# Reading a Minibinder Interface, One Mutation at a Time

The target is the asymmetrical Bis(5'-nucleosyl)-tetraphosphatase from Mycoplasma, an enzyme that cleaves dinucleoside tetraphosphates.

Target sequence: MKKEKSCGLILFDLQKDKTLVLVIDQKTHWGFPKGHVENNETEEQTAIREVWEETGIDAIPFATDQIRLVSNYIIYDNTPKEVVYFIGIPTHKNITKQEEEINDAKWVKTTEAYNILSYNEDKEHLTQCLKFLNKLKPFDVWKKYLK

Starting binder sequence: SKEAEKRIKKLIKVTKEAIKENEGEIKEEFELLLEVLEKAQKMSPEEQKKLVPSLTRALVEIKIKQQ

Co-folded model of the target and the binder:
């Protein structure tokens, strides 16, 4: 039985006074960057590659063992499709969109993103990410390596 | 692993930019994280792989504090 799988990142630019999220217009809808798993890639590898291909942004997946956002639905010919997103942190902010597939790509305030995203499930993913980030506690265990 | 080494390099890049963009206690926390990241860069691939999740979380936590 045929099954399709894509992976992507929900990218957060965590600035001093605001948090921005990257949204893309994929010609049929506004959503987050994602694409098909290729060869023997892990979900993280697919997500990093597809986000870079679509937006030109090199990013770091975050907390992939704690938060993993999944959409499941049916596409043409009753083929099941799974999309997996992780939270991502950009290493730079300049967008170079893939012109063939992407109409627009932009950083927007997270509050504005709710008005832009086309699918309710993507809005639910955004909410889950923001709840996770807001509950994050200082981890500090890394400081033991300072000595 | 080569993947862990690449992630540590990315974390260093982001941390250096954050140092330039901040002042005071927040800048000091990023400077401390940078010291740890530079030590991690010299560790074995196996040790690097174990540390990457914690170092990534440290970066995110400091960024949240700056807000």
């Amino acid at each position: 039985m045929k099954k399709e799988k894509s992976c992507g990142l929900i990218l957060f630019d965590l600035q001093k006074d605001k948090t921005l999220v990257l949204v893309i217009d994929q010609k049929t809808h506004w959503g987050f960057p994602k694409g098909h798993v290729e060869n023997n890639e892990t979900e993280e590898q697919t997500a990093i590659r597809e986000v870079w291909e679509e937006t030109g942004i090199d990013a770091i997946p975050f907390a992939t063992d704690q938060i993993r956002l999944v959409s499941n639905y049916i596409i043409y010919d009753n083929t099941p499709k799974e999309v997996v997103y992780f939270i991502g942190i950009p290493t730079h902010k300049n967008i170079t969109k893939q012109e063939e597939e992407i109409n627009d790509a932009k950083w927007v305030k997270t509050t504005e993103a709710y008005n832009i995203l086309s699918y309710n499930e993507d809005k639910e993913h955004l909410t889950q990410c923001l709840k996770f980030l807001n509950k994050l506690k200082p981890f500090d265990v890394w400081k033991k390596y300072l000595k | 692993s080569k993947e862990a080494e690449k992630r540590i390099k990315k974390l260093i890049k982001v941390t250096k930019e954050a140092i330039k963009e901040n002042e005071g206690e927040i800048k000091e926390e990023f400077e401390l994280l940078l010291e740890v990241l530079e030590k991690a860069q010299k560790m074995s691939p196996e040790e690097q792989k174990k540390l990457v999740p914690s170092l990534t979380r440290a970066l995110v936590e400091i960024k949240i504090k700056q807000q």

## The site

The binder is a 67-residue bundle of three helices. On the target it meets a strand and loop around Leu14 to Thr19, a patch from Asp58 to Phe62, the strand near Ile89 and Thr91, and the C-terminal region from Leu133 to Lys147, which includes Trp142. The site mixes greasy and aromatic surface with charged residues and exposed backbone.

Every structure here, and every verdict of better, worse or unchanged, is a computed estimate, not a measurement.

## Helix 1 and the end of helix 3

Q: What happens with glutamate in place of Lys9 (helix 1) and leucine in place of Lys63 (helix 3)?

A: This variant ranks far worse than the starting design, which remains the running best. Lys9 has no steady partner on the target, while Lys63 rests against target Leu14. Neither new side chain can be placed with confidence, so the contacts leave the drop unexplained, and the two mutations cannot be separated.

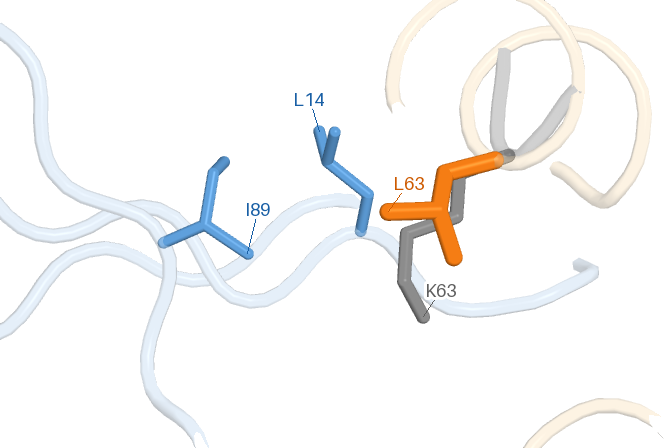
Leucine in place of binder Lys63 (old side chain gray, new one orange), laid onto the earlier design's pose, with target Leu14 and Ile89 in blue. Only one of the repeated predictions is pictured each time, with dashes for its possible hydrogen bonds; only those that persist from model to model count as bonds in the text.

Q: And glutamine in place of Arg7 (helix 1) with valine in place of Lys63?

A: It ranks far worse, and the running best stands. Arg7 forms a salt bridge with target Glu44 and lies against Pro61; Gln7 only grazes Ile48, Ile60 and Pro61. Val63 still meets Leu14, but Gln67 loses a hydrogen bond to the backbone of Lys18. A likely factor is that glutamine is uncharged yet polar, offering neither a salt bridge nor a greasy surface.

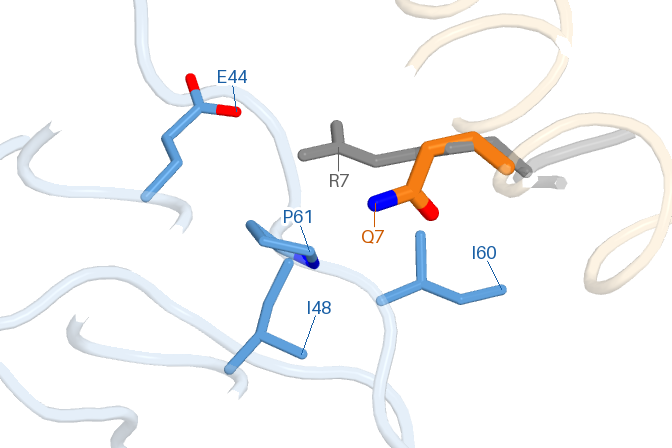
Glutamine in place of binder Arg7, with target Glu44, Ile48, Ile60 and Pro61.

Q: Does tyrosine suit helix 3 in place of Gln66?

A: It ranks far worse and is not carried forward. Gln66 hydrogen-bonds to the backbone of target Leu14 and lies along Gln15 and Lys16. Tyr66 has no reliable modelled position, perhaps because its bulky ring is hard to fit where a slimmer polar chain sat.

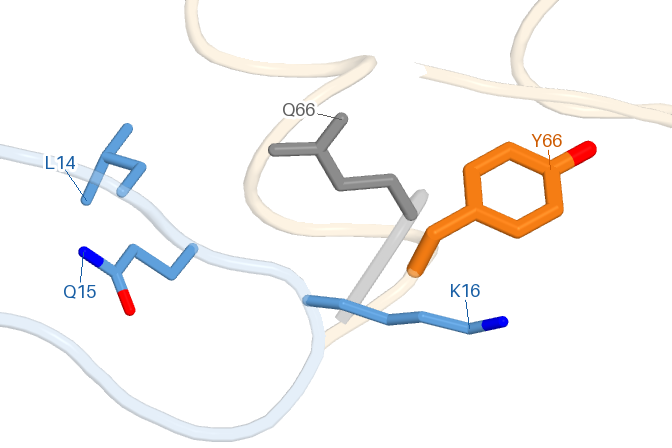
Tyrosine in place of binder Gln66, with target Leu14, Gln15 and Lys16.

Q: What if methionine takes the place of Arg7?

A: This variant ranks better and becomes the running best. The salt bridge with Glu44 goes, but Met7 settles against both Ile60 and Pro61. Nearby, Glu3 gains a hydrogen bond to Gln45, and Lys10 gains one to the backbone of Ala59. The inference is that a greasy side chain matches this greasy patch well enough to outweigh the lost charge pair.

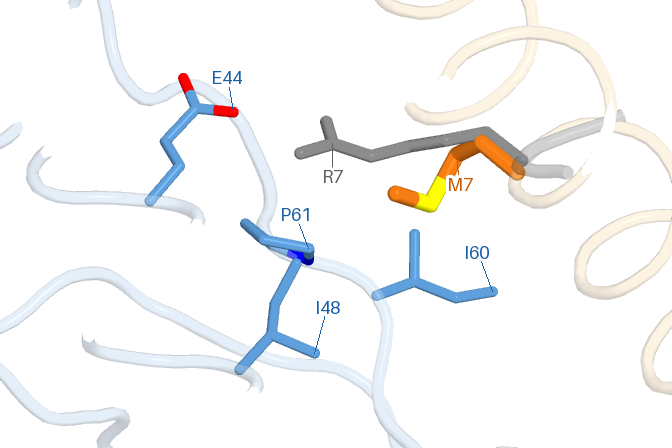
Methionine in place of binder Arg7, with target Glu44, Ile48, Ile60 and Pro61.

## Where helices 2 and 3 meet the target

Q: Can proline stand in place of Ile64, within helix 3?

A: It ranks far worse, so the methionine design stays the running best. Ile64 nestles against target Leu133, whereas Pro64 cannot be placed confidently. Proline tends to disrupt helices, which probably harms more than this single contact.

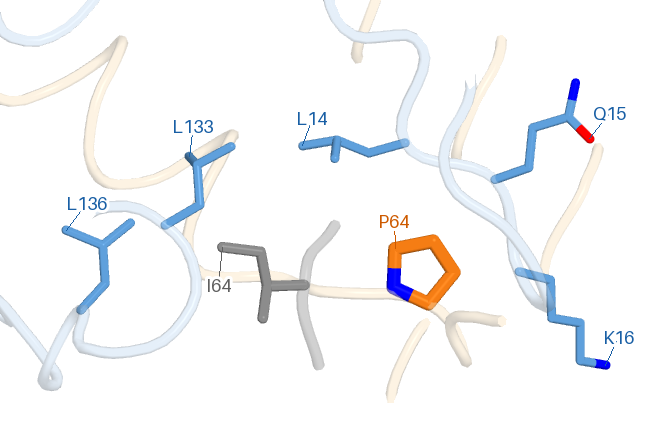
Proline in place of binder Ile64, laid onto the earlier design's pose, with target Leu14, Gln15, Lys16, Leu133 and Leu136.

Q: How about leucine in place of Val36 (helix 2) and phenylalanine in place of Ile64?

A: The pair ranks far worse and is dropped. Val36 touches Trp142, Tyr145 and Leu146; Leu36 keeps only Tyr145. Phe64 holds Leu133 and adds Leu14, and Lys65 gains a salt bridge with Asp140. Against that, Leu33 loses Trp142, Glu35 loses Leu146, and Lys39 loses a hydrogen bond to the backbone of Tyr145. The added bulk may unsettle the fit around Trp142, though which mutation is responsible stays open.

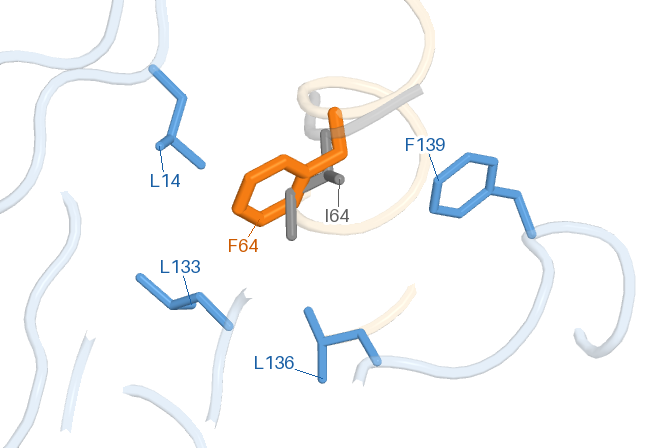
Phenylalanine in place of binder Ile64, with target Leu14, Leu133, Leu136 and Phe139.

Q: What do tyrosine in place of Leu33 (helix 2) and phenylalanine in place of Thr56 (helix 3) do together?

A: They rank far worse, leaving the running best unchanged. Leu33 sits on Trp142 and Thr56 on Phe62, but neither aromatic replacement has a dependable pose. Both are larger than what they replace, so crowding is a plausible cause; the blame cannot be divided.

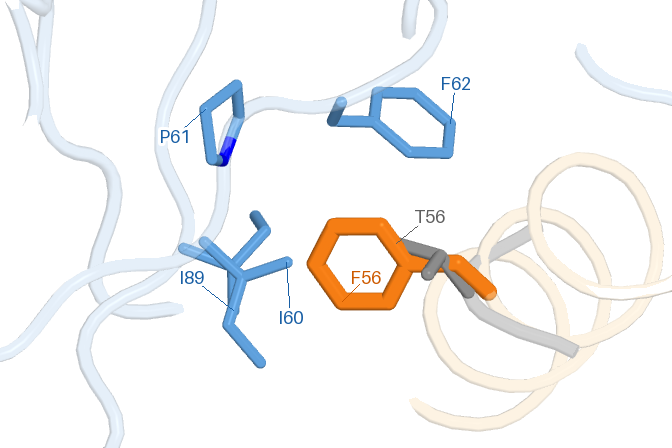
Phenylalanine in place of binder Thr56, with target Ile60, Pro61, Phe62 and Ile89.

## The Thr91 edge and the Leu14 strand

Q: What follows from isoleucine in place of Lys13 (helix 1) and arginine in place of Gln66?

A: This variant ranks better and is the new running best. Ile13 makes only light contact with Thr91, where Lys13 had rested more firmly. Arg66 keeps the hydrogen bond to the backbone of Leu14 and lies along both Gln15 and Lys16, and the backbone of Glu21 gains a hydrogen bond to Lys16. Arginine's long, polar chain seems to suit this stretch, but the pair does not show which mutation brings the gain.

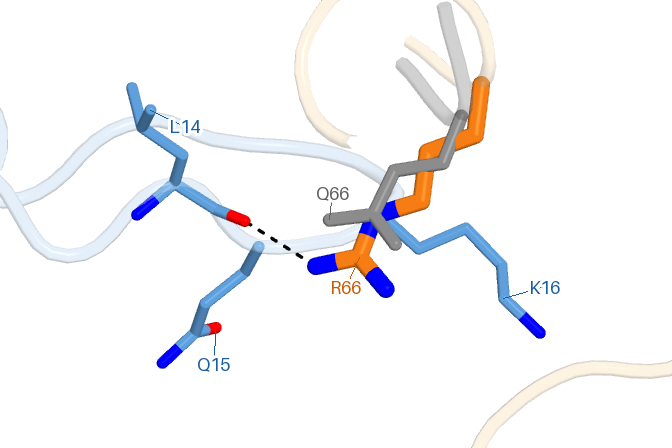
Arginine in place of binder Gln66, with target Leu14, Gln15 and Lys16.

Q: Can lysine replace Met7 while methionine replaces Gln67, in the tail after helix 3?

A: The result ranks worse and is set aside. Lys7 forms a salt bridge with Glu44 but gives up Ile60 and Pro61. Met67 still touches Lys16, yet loses Gln67's hydrogen bonds to Thr19 and to the backbones of Gln15 and Lys18. Methionine's side chain cannot replace those polar links, a likely part of the cost alongside the change at position 7.

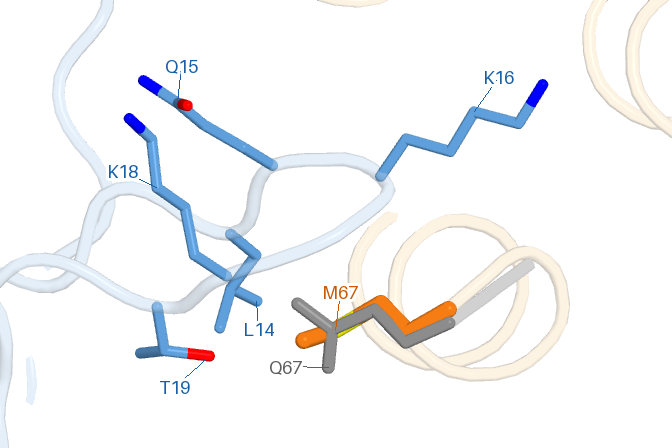
Methionine in place of binder Gln67, with target Leu14, Gln15, Lys16, Lys18 and Thr19.

Q: What about lysine in place of Glu35 (helix 2) and glutamine in place of Arg66?

A: It ranks about the same, and the running best is kept. Lys35 makes a fainter contact with Leu146 than Glu35 did. Gln66 retains the hydrogen bond to the backbone of Leu14 and the contact with Lys16, losing only Gln15. That shared hydrogen bond may be why the swap at position 66 costs so little.

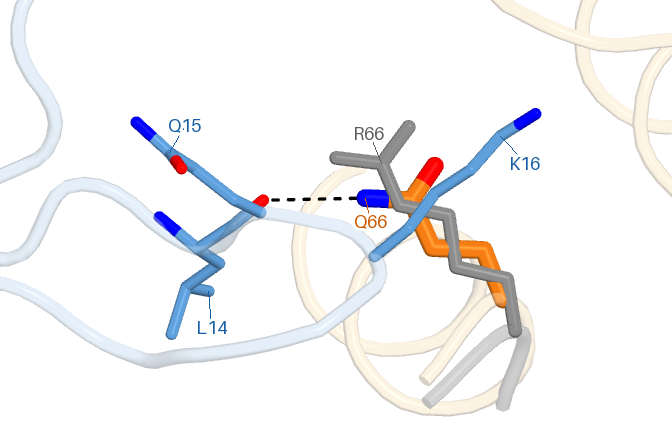
Glutamine in place of binder Arg66, with target Leu14, Gln15 and Lys16.

Q: Does phenylalanine work in place of Val60, on helix 3?

A: It ranks far worse and is not adopted. Val60 touches Phe62 and Ile89; Phe60 touches those and also Leu14, Ile87 and Leu133. More contacts accompany a much poorer rank, so the contact list does not explain the result. Strain from the larger ring is only a possibility.

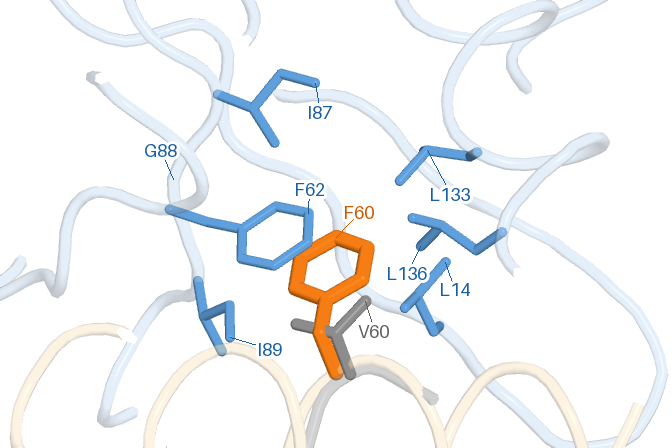
Phenylalanine in place of binder Val60, with target Leu14, Phe62, Ile87, Gly88, Ile89, Leu133 and Leu136.

Q: And glutamate in place of Ile13 with aspartate in place of Glu21, both on helix 1?

A: The variant ranks worse, so neither mutation is kept. Ile13's light touch on Thr91 disappears with Glu13, while the backbone hydrogen bond from position 21 to Lys16 survives. These small differences explain little, and the pair leaves the cause unresolved.

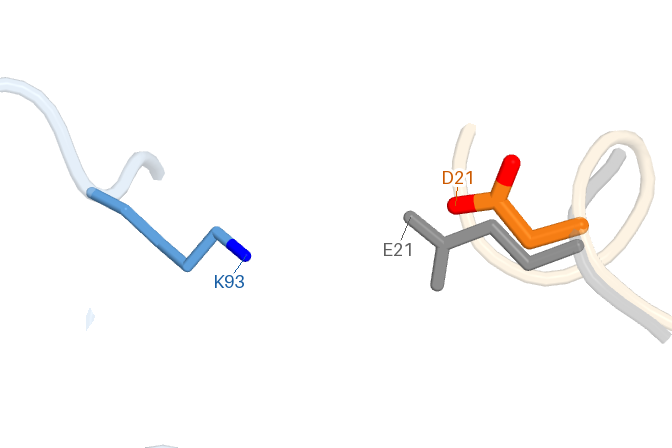
Aspartate in place of binder Glu21, with target Lys93.

## Helix 3 and the loop after helix 1

Q: Is phenylalanine tolerated in place of Leu55 (helix 3)?

A: It ranks about the same, and the running best stays. Leu55 grazes Trp142; Phe55 grazes Tyr145 instead. The backbone hydrogen bond from Glu21 to Lys16 is lost without visible penalty. A position with so little contact probably has little to lose.

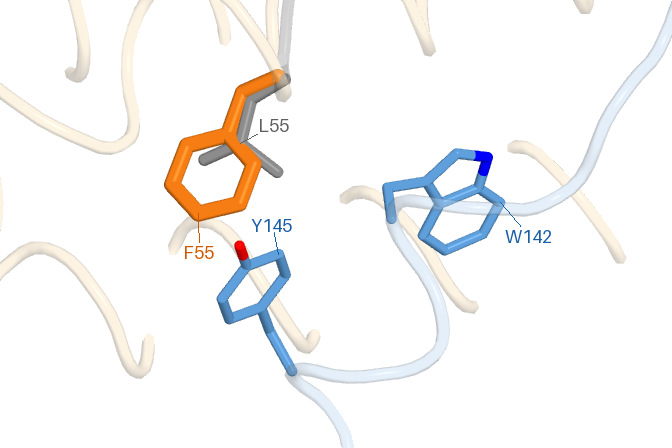
Phenylalanine in place of binder Leu55, with target Trp142 and Tyr145.

Q: What if glutamine replaces both Asn22, in the loop, and Arg66?

A: Again the variant ranks about the same and is not carried forward. Asn22's faint contact with Lys16 vanishes, as does Glu21's backbone hydrogen bond to that residue. Gln66 still reaches the backbone of Leu14, and Glu61 gains contact with Leu136. Keeping a polar side chain at position 66 appears to be enough to hold its main link.

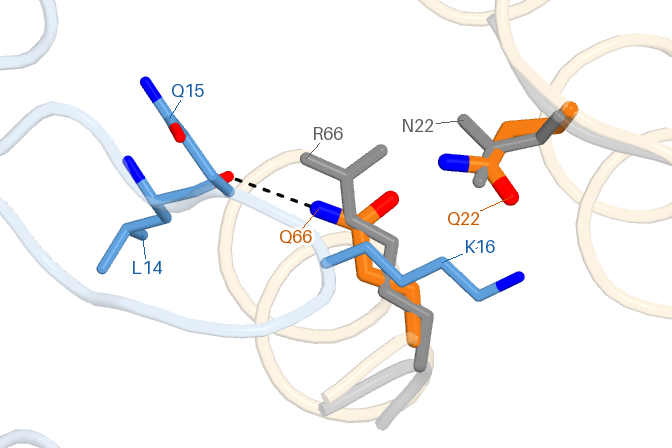
Glutamine in place of binder Arg66 and Asn22, with target Leu14, Gln15 and Lys16.

Q: Can isoleucine stand in place of Val60?

A: It ranks about the same, so the running best is unchanged. Ile60 keeps Phe62 and Ile89 and adds Leu14, while neighbouring Leu59 picks up Ile89. Isoleucine is only slightly larger than valine and equally greasy, which plausibly explains the tolerance.

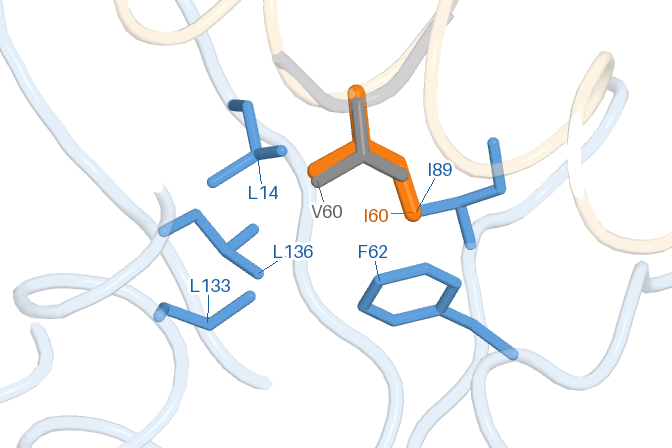
Isoleucine in place of binder Val60, with target Leu14, Phe62, Ile89, Leu133 and Leu136.

## Around Lys143, Phe62 and Asp58

Q: What do tryptophan in place of Glu29 (helix 2) and leucine in place of Lys63 bring?

A: They rank worse and are left out. Glu29 forms a salt bridge with Lys143; Trp29 lies on Phe139 instead. Leu63 still meets Leu14, and Ile64 gains Leu136, but Glu35 loses Leu146 and Lys39 loses its hydrogen bond to the backbone of Tyr145. Losing the negative charge opposite Lys143 is a reasonable suspect, though not an isolated one.

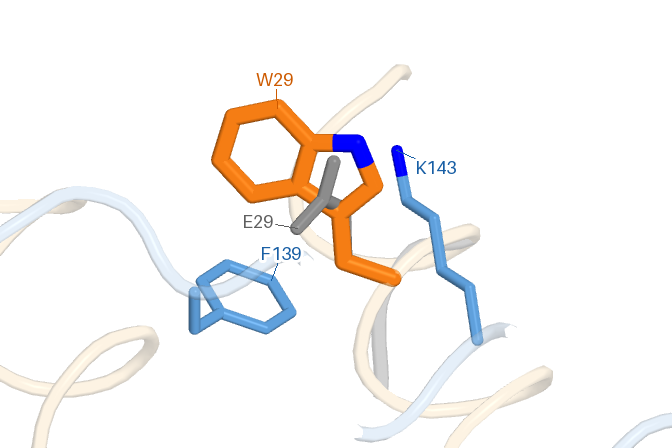
Tryptophan in place of binder Glu29, with target Phe139 and Lys143.

Q: How do tyrosine in place of Leu32 (helix 2) and tryptophan in place of Arg57 (helix 3) fare?

A: The pair ranks about the same, and the running best holds. Tyr32 keeps Leu32's contacts with Trp142 and Leu146. Trp57 trades Phe139 for Ala63, Gln66, Phe132 and Leu136 while staying on Phe62. Glu35 and Val36 lose some contact elsewhere. Large aromatic side chains seem able to share this greasy surface, with gains and losses roughly balancing.

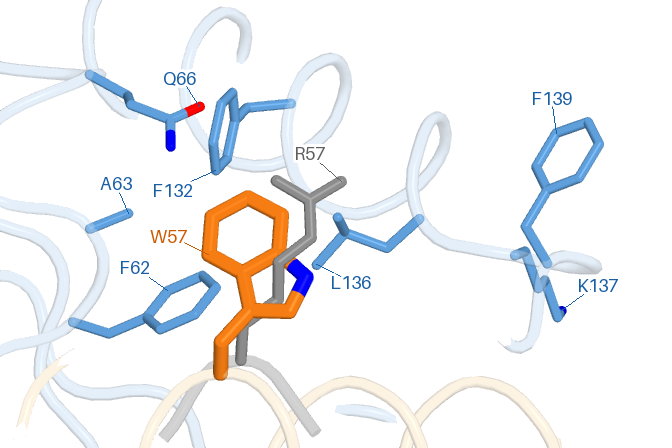
Tryptophan in place of binder Arg57, with target Phe62, Ala63, Gln66, Phe132, Leu136, Lys137 and Phe139.

Q: What about leucine in place of Asn22 and alanine in place of Glu29?

A: This variant ranks far worse and is rejected. Ala29 lacks the salt bridge with Lys143 and merely brushes Trp142; Leu22 has no steady partner. Met43 also loses Tyr145, and Arg57 loses Phe139. Alanine's small, neutral side chain cannot pair with Lys143, which may account for part of the drop.

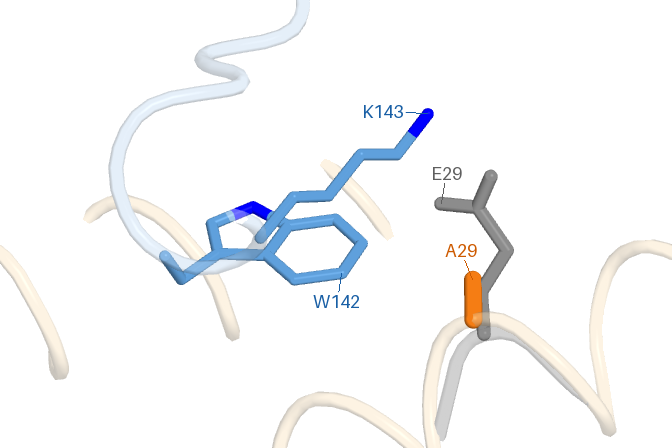
Alanine in place of binder Glu29, with target Trp142 and Lys143.

Q: Finally, can threonine stand in place of Lys10 (helix 1), with glutamine in place of Arg66?

A: It ranks far worse, so the running best remains. Lys10 forms a salt bridge with Asp58, hydrogen-bonds to the backbone of Ala59, and touches Ile60 and Thr91. Thr10 keeps only those last two. Gln66 retains all of Arg66's contacts, so the loss of lysine's charge and reach is the likelier cause.

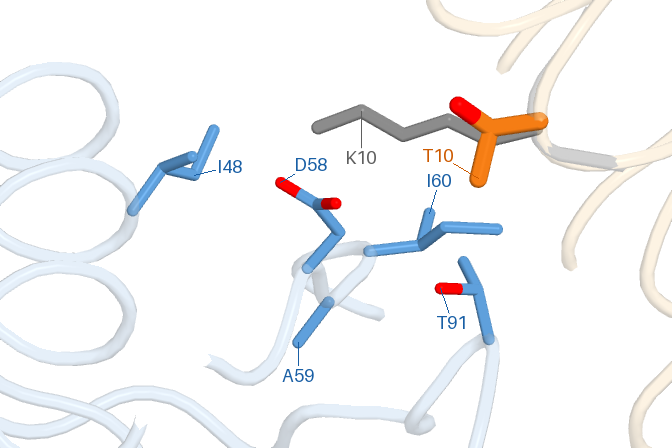
Threonine in place of binder Lys10, with target Ile48, Asp58, Ala59, Ile60 and Thr91.

The overall best is therefore the variant carrying Met7, Ile13 and Arg66, which ranks better than the starting design.

Final binder sequence: SKEAEKMIKKLIIVTKEAIKENEGEIKEEFELLLEVLEKAQKMSPEEQKKLVPSLTRALVEIKIKRQ

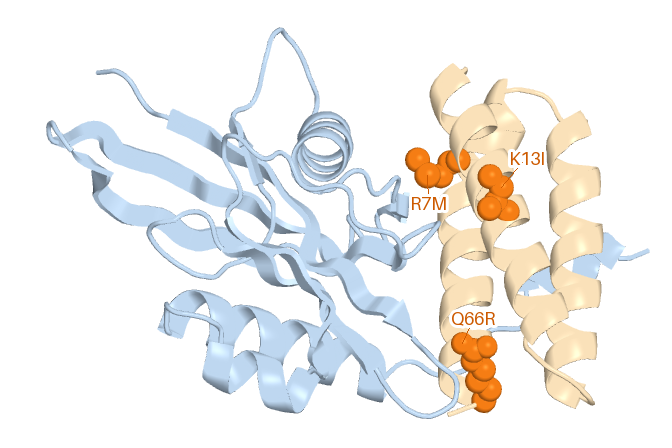
The whole final complex, with the target pale blue, the binder pale orange, and the side chains that differ from the start shown as orange spheres.

## What this target wants from a binder

On helix 1, the predictions favor a greasy side chain at position 7, against Ile60 and Pro61: methionine ranks above arginine, and the glutamine and lysine variants fall behind, though each carried a second mutation. Position 10 appears to need a long, positive side chain for Asp58. Isoleucine at 13 belongs to the best design, but its own share is unproven.

On helix 2, a negative side chain at 29 suits Lys143; both variants without it lose rank, each with a partner mutation. Leu33 and Val36 line Trp142, and the variants that enlarge them do poorly, again in pairs.

On helix 3, position 60 favors a compact greasy residue, valine or isoleucine, over phenylalanine. Position 64 should avoid proline. Position 66 wants a polar chain that reaches the backbone of Leu14; arginine and glutamine both do so, and tyrosine ranks far worse. Gln67's hydrogen bonds look worth keeping, though their loss was seen only alongside a change at position 7.

The broad advice the predictions favor is to match charge at Asp58 and Lys143, keep greasy contacts snug, and not assume that a bigger side chain or a longer contact list means a better design.